Researcher: The target is the mycobacterial transcriptional repressor NrdR: METAVLAVVKRSGVTEPFSREKVIKGVRRACQGRQVDDDALNLLAQQVEDAVRAAGSPEVPSNEVGLAILGPLRDLDEVAYLRFASVYRSFSSAADFEREIEALRAHRGVSSA

The starting antibody Fv is: VH: QVQLQESGPGLVKPSETLSLTCTVSGSSISKYGFHWVRQPPGKGLEGLGVINKKGEAYYNSALMSRVTISKDNSKSQVSLKMSSLTAADTAVYYCARADKGITAGVWGQGTTVTVSS VL: DIQMTQSPSSLSASLGDRVTISCSASQGYLDDLNWYQQKPDGTVKLLIYYDDKLYSGVPSRFSGSGSGTDYTLTISSLQPEDIATYYCQQDFDDILTFGGGTKLEIK

Backbone model:
Amino acid sequence: METAVLAVVKRSGVTEPFSREKVIKGVRRACQGRQVDDDALNLLAQQVEDAVRAAGSPEVPSNEVGLAILGPLRDLDEVAYLRFASVYRSFSSAADFEREIEALRAHRGVSSA
Amino acid sequence: QVQLQESGPGLVKPSETLSLTCTVSGSSISKYGFHWVRQPPGKGLEGLGVINKKGEAYYNSALMSRVTISKDNSKSQVSLKMSSLTAADTAVYYCARADKGITAGVWGQGTTVTVSS
Amino acid sequence: DIQMTQSPSSLSASLGDRVTISCSASQGYLDDLNWYQQKPDGTVKLLIYYDDKLYSGVPSRFSGSGSGTDYTLTISSLQPEDIATYYCQQDFDDILTFGGGTKLEIK
Repeated sequence: METAVLAVVKRSGVTEPFSREKVIKGVRRACQGRQVDDDALNLLAQQVEDAVRAAGSPEVPSNEVGLAILGPLRDLDEVAYLRFASVYRSFSSAADFEREIEALRAHRGVSSA
Repeated sequence: QVQLQESGPGLVKPSETLSLTCTVSGSSISKYGFHWVRQPPGKGLEGLGVINKKGEAYYNSALMSRVTISKDNSKSQVSLKMSSLTAADTAVYYCARADKGITAGVWGQGTTVTVSS
Repeated sequence: DIQMTQSPSSLSASLGDRVTISCSASQGYLDDLNWYQQKPDGTVKLLIYYDDKLYSGVPSRFSGSGSGTDYTLTISSLQPEDIATYYCQQDFDDILTFGGGTKLEIK
């Protein structure tokens, strides 16, 4: 039961209710050209909602929603993760991608073993 | 019913500072964010920055060193200042209100600024 | 910087035609796409927000749709007052980022 309203607040003052559907839509955009299971997207959206609600505030900055997606998305699809991270961490060069690719290798080979 | 009207000098010299005012009638501005947008002649729309309802301003990274946006709730005014003007800053300047759940739902009619010697 | 690409840059159509304008947005995965109309006198109005929602007072002949990073504005039956330039927009990092515009003329 999702009875508590969580508001996503943009810097412009625009607010909207938090939406798992919007999270799924955004992740699906990053997954363009990738095969992604709908059940995996629903689970990711639940994980993101749980993370943003854990702070206990009735409001969350919109950029914090984007940051909360990165972890679950990395576990879901590394290509989509790199696309998403390039936007939400403001990559400016090929070196930023190289650093993230090295981090992905470390995560895949060491932390997930 | 809510109306936004930009006003300013029209003609400004290079190196000077532009000051524009967006006056809002038909609504208080304390609960809203506001955008400034410009359009150089023959070109598209370019967002300059936004000020939220708390008075915190955020700027286009290409212009952030030269632009200041402020808001005076008691006067129902939103202001733009832009320093170090060049001819490239010649444009029509718009203010726009961020509507509830919408990024820019109400626009002013625009004011033309020409930067020339 | 990541840019939005609108196509075509200009378009001529007859009254009553179905008109389609495209926008490819390569940024703002979580940011919805909006559409704006700018009349020849410079007046700017919001048409479509949240990809496909019709703004208050906008005629129902306007509609928006999107798939992945590709978005479309459609005018189902072109009217004389639809002469304008149309812009797609996302508010990436809370700054309004506009496409290059599509100038629509009536034959």

How does it sit?

Modeller: All structures and outcomes here are predictions, and real binding may differ. Numbering is sequential along each chain; H: and L: mark the antibody's heavy and light chains, and unprefixed residues are the target's. CDR-L1 lies against the target's helices, ringed by light-chain aspartates that pair with K10, R11, K22, K25 and R29. The heavy chain meets the loop carrying R11 and S12, and the strand that follows.

Researcher: What happens with L:D51L and L:D91P together?

Modeller: L:D51 in CDR-L2 forms salt bridges with K25 and R29, and L:D91 in CDR-L3 with K10. The calculation strongly disfavors this candidate, and no reliable pose emerges. Leaving those basic residues without their partners is a plausible cause, though the mutations cannot be judged separately.

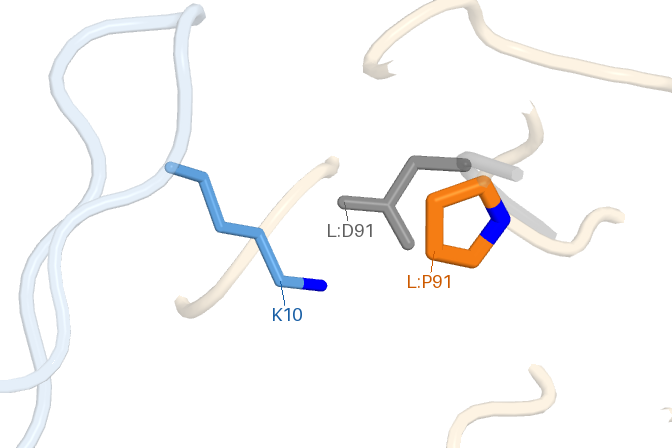
L:D91P near K10, overlaid on the parent's pose, with the old side chain gray, the new one orange and target residues blue. Dashes in these pictures mark polar contacts in a single prediction; the discussion ignores those that don't recur across predictions.

Researcher: And L:L30E, in CDR-L1?

Modeller: The leucine rests against V65, I69, F84 and Y88. Glutamate is disfavored, and the antibody's placement becomes uncertain. Burying a charge in that hydrophobic patch is probably costly.

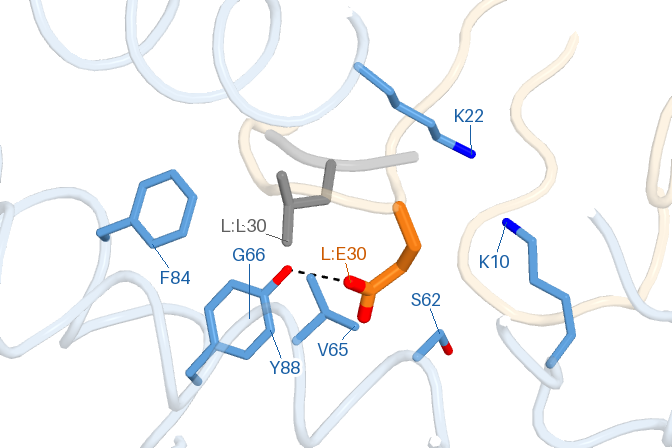
L:L30E with K22, V65, F84 and Y88.

Researcher: How about H:I51R with L:Y29G?

Modeller: H:I51 in CDR-H2 only grazes S12, while L:Y29 in CDR-L1 nestles among G26, R29, A30, R83, F84, V87 and Y88. The pair is disfavored, with no dependable pose. Losing the ring's broad packing seems the likelier cause, but the arginine may contribute.

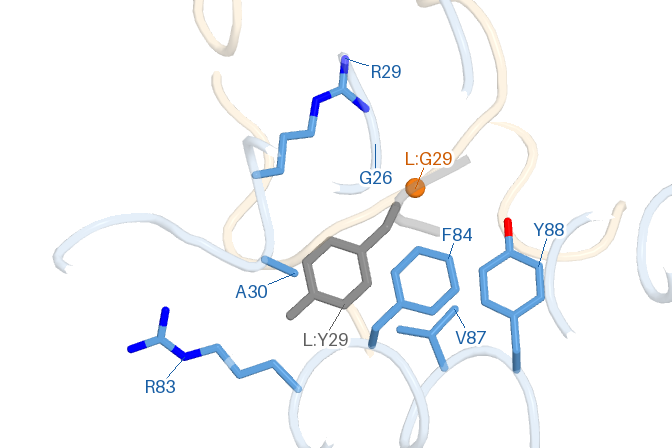
L:Y29G with G26, R29, A30, R83, F84, V87 and Y88.

Researcher: What about L:Y29I alone?

Modeller: This replaces the same ring between the helices, and the calculation strongly disfavors it. The model cannot place the antibody with confidence. Hydrophobicity alone appears insufficient, perhaps because a short, branched side chain cannot cover what a flat ring does.

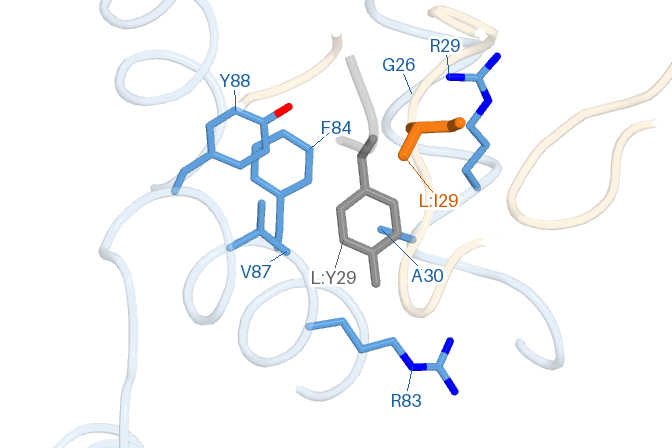
L:Y29I, overlaid on the parent's pose, with R29, F84, V87 and Y88.

Researcher: And L:D51M?

Modeller: The aspartate pairs with K25 and R29. Methionine is heavily disfavored and yields no trustworthy pose. As this is the only mutation, it suggests those positive charges need an acidic partner.

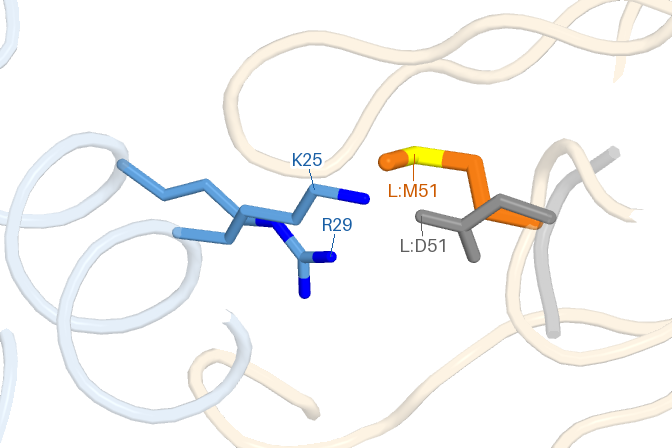
L:D51M with K25 and R29.

Researcher: What does H:A98N do?

Modeller: This CDR-H3 alanine just brushes S12 and V14. The calculation favors the candidate, which becomes the parent. Asparagine packs against V14, so its extra reach probably fills a small gap beside the strand.

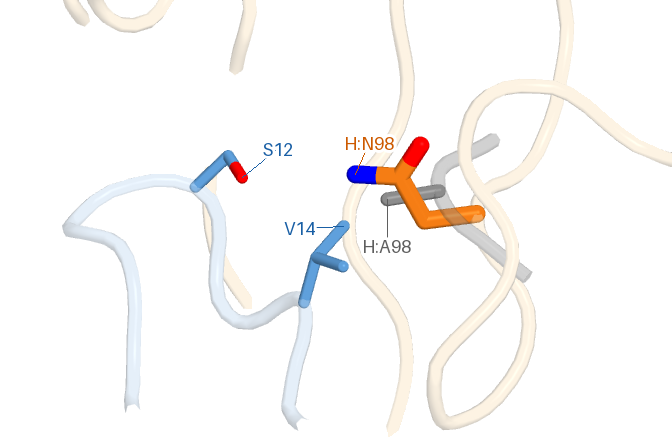
H:A98N with S12 and V14.

Researcher: How do H:G101T and L:D31E fare together?

Modeller: H:G101 in CDR-H3 shares a backbone hydrogen bond with T15. L:D31 in CDR-L1 pairs with K10, and its backbone bonds to R29. The combination is favored, and both mutations carry forward. Yet the threonine only skims V14 and T15, and the glutamate Y88, so the contacts do not explain the gain.

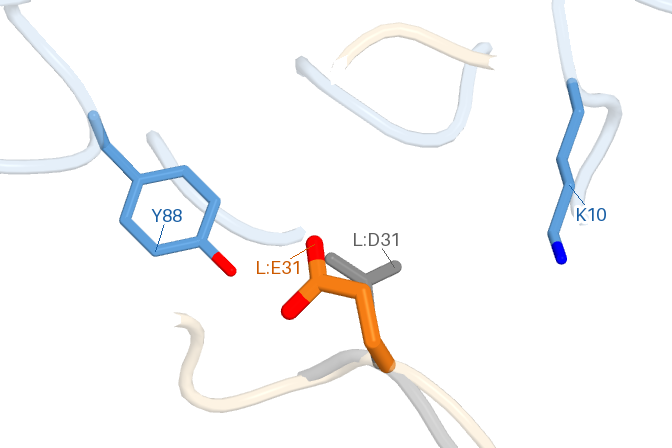
L:D31E with K10 and Y88.

Researcher: What about H:N52H with H:Y58A?

Modeller: Both are in CDR-H2. H:N52 hydrogen-bonds to the R11 backbone and leans on S12, while H:Y58 lies against R11. This candidate is strongly disfavored. Histidine keeps only the S12 contact and alanine makes no lasting one; H:V50 also leaves S12, and L:D94 loses its bond to the R11 backbone. The hold on this loop seems to loosen, though either mutation could be responsible.

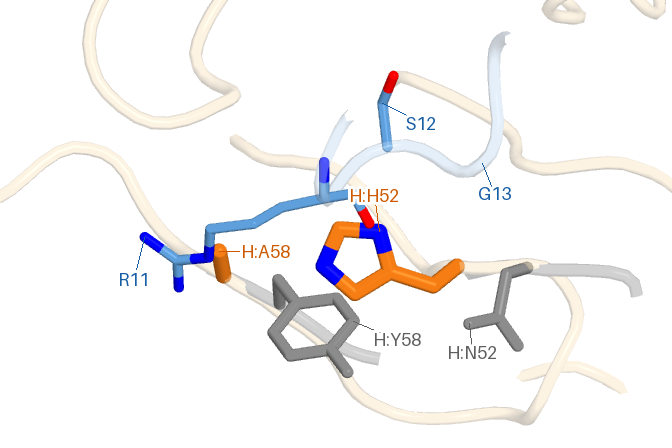
H:N52H and H:Y58A with R11, S12 and G13.

Researcher: And L:Y29Q?

Modeller: In this parent the tyrosine still spans the helices, from G26 to Y88. The calculation disfavors glutamine. It makes a backbone hydrogen bond to R29 but loses the packing, presumably because a flexible amide cannot replace the ring's surface.

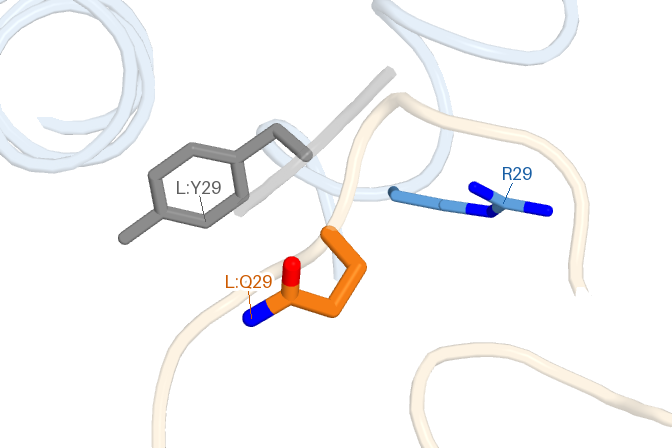
L:Y29Q near R29, with the parent overlaid on the new pose.

Researcher: What happens with L:D51E?

Modeller: Here the aspartate pairs with K25. The calculation is essentially indifferent, so the parent stays. Glutamate reaches both K25 and R29, which suggests that charge matters more than length at this position.

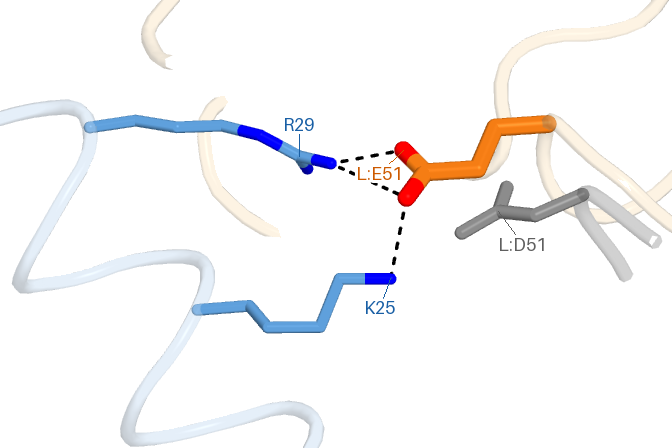
L:D51E with K25 and R29.

Researcher: How about H:K53H, L:D32N and L:D93N?

Modeller: H:K53 in CDR-H2 has no persistent contact. L:D32 in CDR-L1 pairs with K22 but sits near the like-charged E16, and the backbone of L:D93 in CDR-L3 bonds to R11. The set is favored and becomes the parent. L:N32 hydrogen-bonds to both E16 and K22, while H:H53 lightly touches G13, and L:N93 R11. A neutral amide between opposite charges plausibly relieves repulsion, but no candidate isolates that effect.

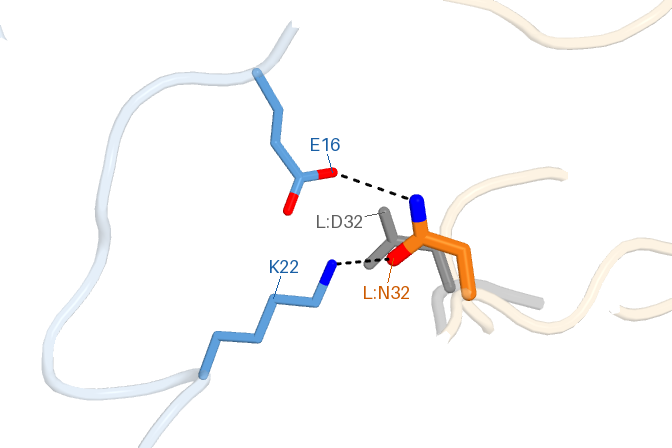
L:D32N with E16 and K22.

Researcher: And H:Y58H with H:I102F?

Modeller: H:Y58 rests on R11, and H:I102 in CDR-H3 grazes V14. The calculation comes out strongly against the pair. Both new residues keep those contacts, so nothing local explains it. Farther off, L:L30 leaves V65 and L:Q27 leaves V87, which may reflect a disturbed light-chain fit.

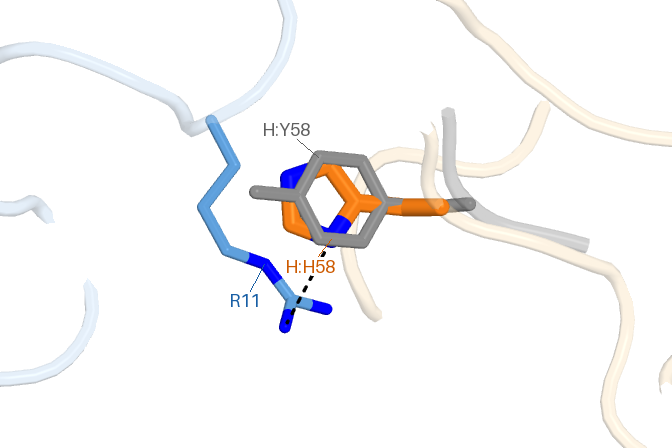
H:Y58H with R11.

Researcher: What do H:N52S, H:D99K and L:L30F do?

Modeller: H:N52 holds the R11 backbone and touches S12, H:D99 in CDR-H3 skims V14, and L:L30 sits on V65, I69, F84 and Y88. Together the mutations are disfavored. Serine loses the R11 bond, and lysine still only skims V14. Phenylalanine keeps I69 and F84 but trades V65 and Y88 for K22 and G26. The missing bond or the bulkier ring could each account for this.

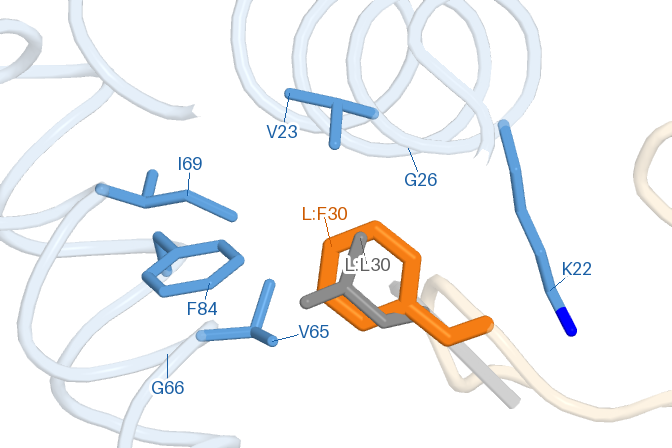
L:L30F with K22, G26, V65, I69 and F84.

Researcher: What about H:G33F with L:D94N?

Modeller: H:G33 in CDR-H1 lies just within reach of S12. L:D94 in CDR-L3 grips R11 through a salt bridge, packing and a hydrogen bond to its backbone. This candidate is heavily disfavored. The pose shifts, asparagine moves to S12, phenylalanine finds no stable partner, and CDR-H3 loses contacts with V14 and T15. Added bulk, lost charge or both may be dislodging the loop.

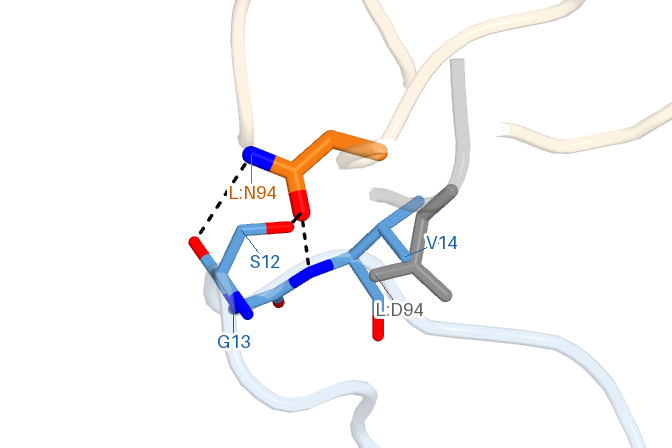
L:D94N with S12, G13 and V14, with the parent overlaid on the new pose.

Researcher: And H:Y58K with L:Y29D?

Modeller: H:Y58 lies on R11, and L:Y29 against the helices. The calculation strongly disfavors replacing them this way. Lysine brings a positive charge close to R11, while aspartate gains a salt bridge with R29 but gives up the ring's packing. The new ion pair apparently cannot offset the combined losses.

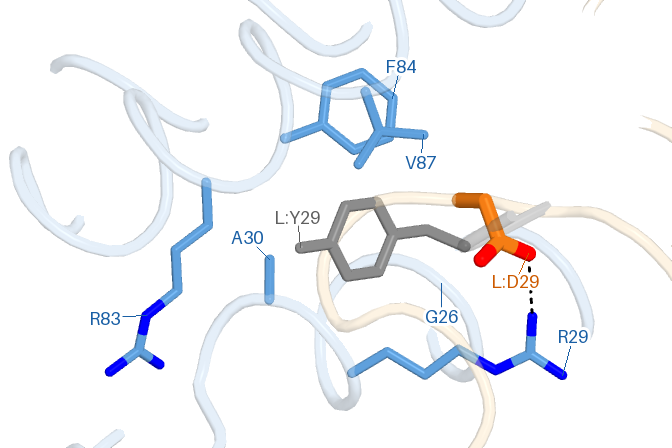
L:Y29D with G26, R29, A30, R83, F84 and V87.

Researcher: How do H:G33A, L:L30I and L:D51Y fare?

Modeller: H:G33 borders S12, L:L30 occupies the hydrophobic patch, and L:D51 now pairs with R29. The combination is strongly disfavored. Alanine packs on S12, but isoleucine leaves the patch and merely brushes R29, and tyrosine makes no lasting contact. Removing the acid could be enough, given L:D51M, though isoleucine's branching may also fit poorly.

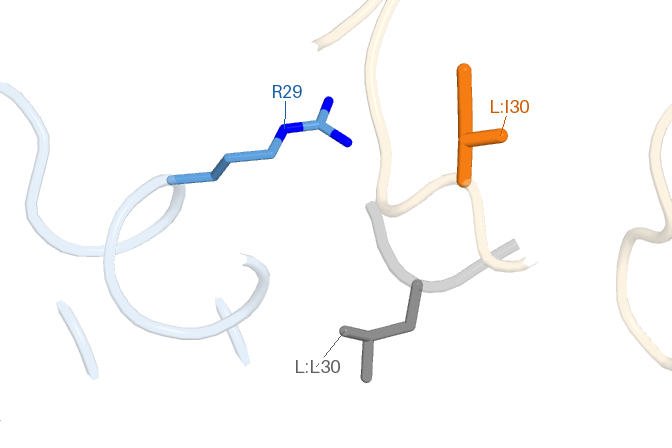
L:L30I near R29, with the parent overlaid on the new pose.

Researcher: Which design comes out best overall?

Modeller: The one carrying H:K53H, H:A98N, H:G101T, L:D31E, L:D32N and L:D93N. The calculation strongly favors it over the start and gives it a confident interface. Its sequence is: VH: QVQLQESGPGLVKPSETLSLTCTVSGSSISKYGFHWVRQPPGKGLEGLGVINHKGEAYYNSALMSRVTISKDNSKSQVSLKMSSLTAADTAVYYCARNDKTITAGVWGQGTTVTVSS VL: DIQMTQSPSSLSASLGDRVTISCSASQGYLENLNWYQQKPDGTVKLLIYYDDKLYSGVPSRFSGSGSGTDYTLTISSLQPEDIATYYCQQDFNDILTFGGGTKLEIK

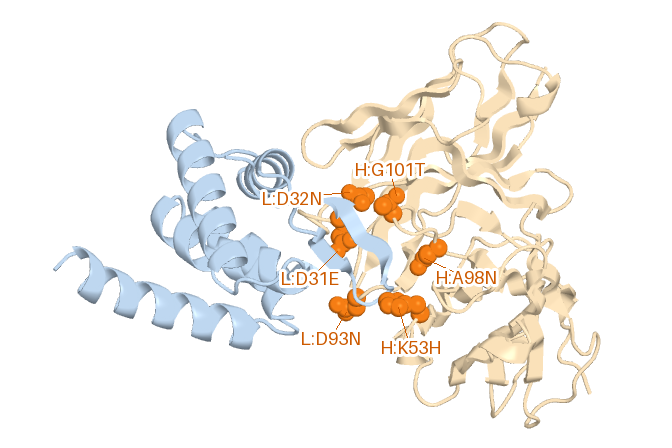
The final complex, with the target pale blue, the antibody pale orange and the mutated side chains as orange spheres.

Researcher: So what does this target want from a binder?

Modeller: On the helices, the predictions favor tyrosine at L:29, spread from G26 and A30 across to F84 and V87, and leucine at L:30 against V65, I69, F84 and Y88. Around them, the preferred design sets acids against basic residues: L:D51, where glutamate does about as well, facing K25 or R29; L:E31 and L:D91 at K10; and L:D94 at R11. Between E16 and K22 it has a neutral amide, L:N32. Along the loop and strand, H:N52 bonds to the R11 backbone, H:Y58 covers R11 and H:N98 packs on V14.

The clearest things to avoid are giving up the ring at L:29, putting an acid at L:30 and making L:51 hydrophobic. Mutations at H:33, H:52, H:58, L:91 and L:94 are disfavored too, but only ever alongside others, so their individual roles are less certain.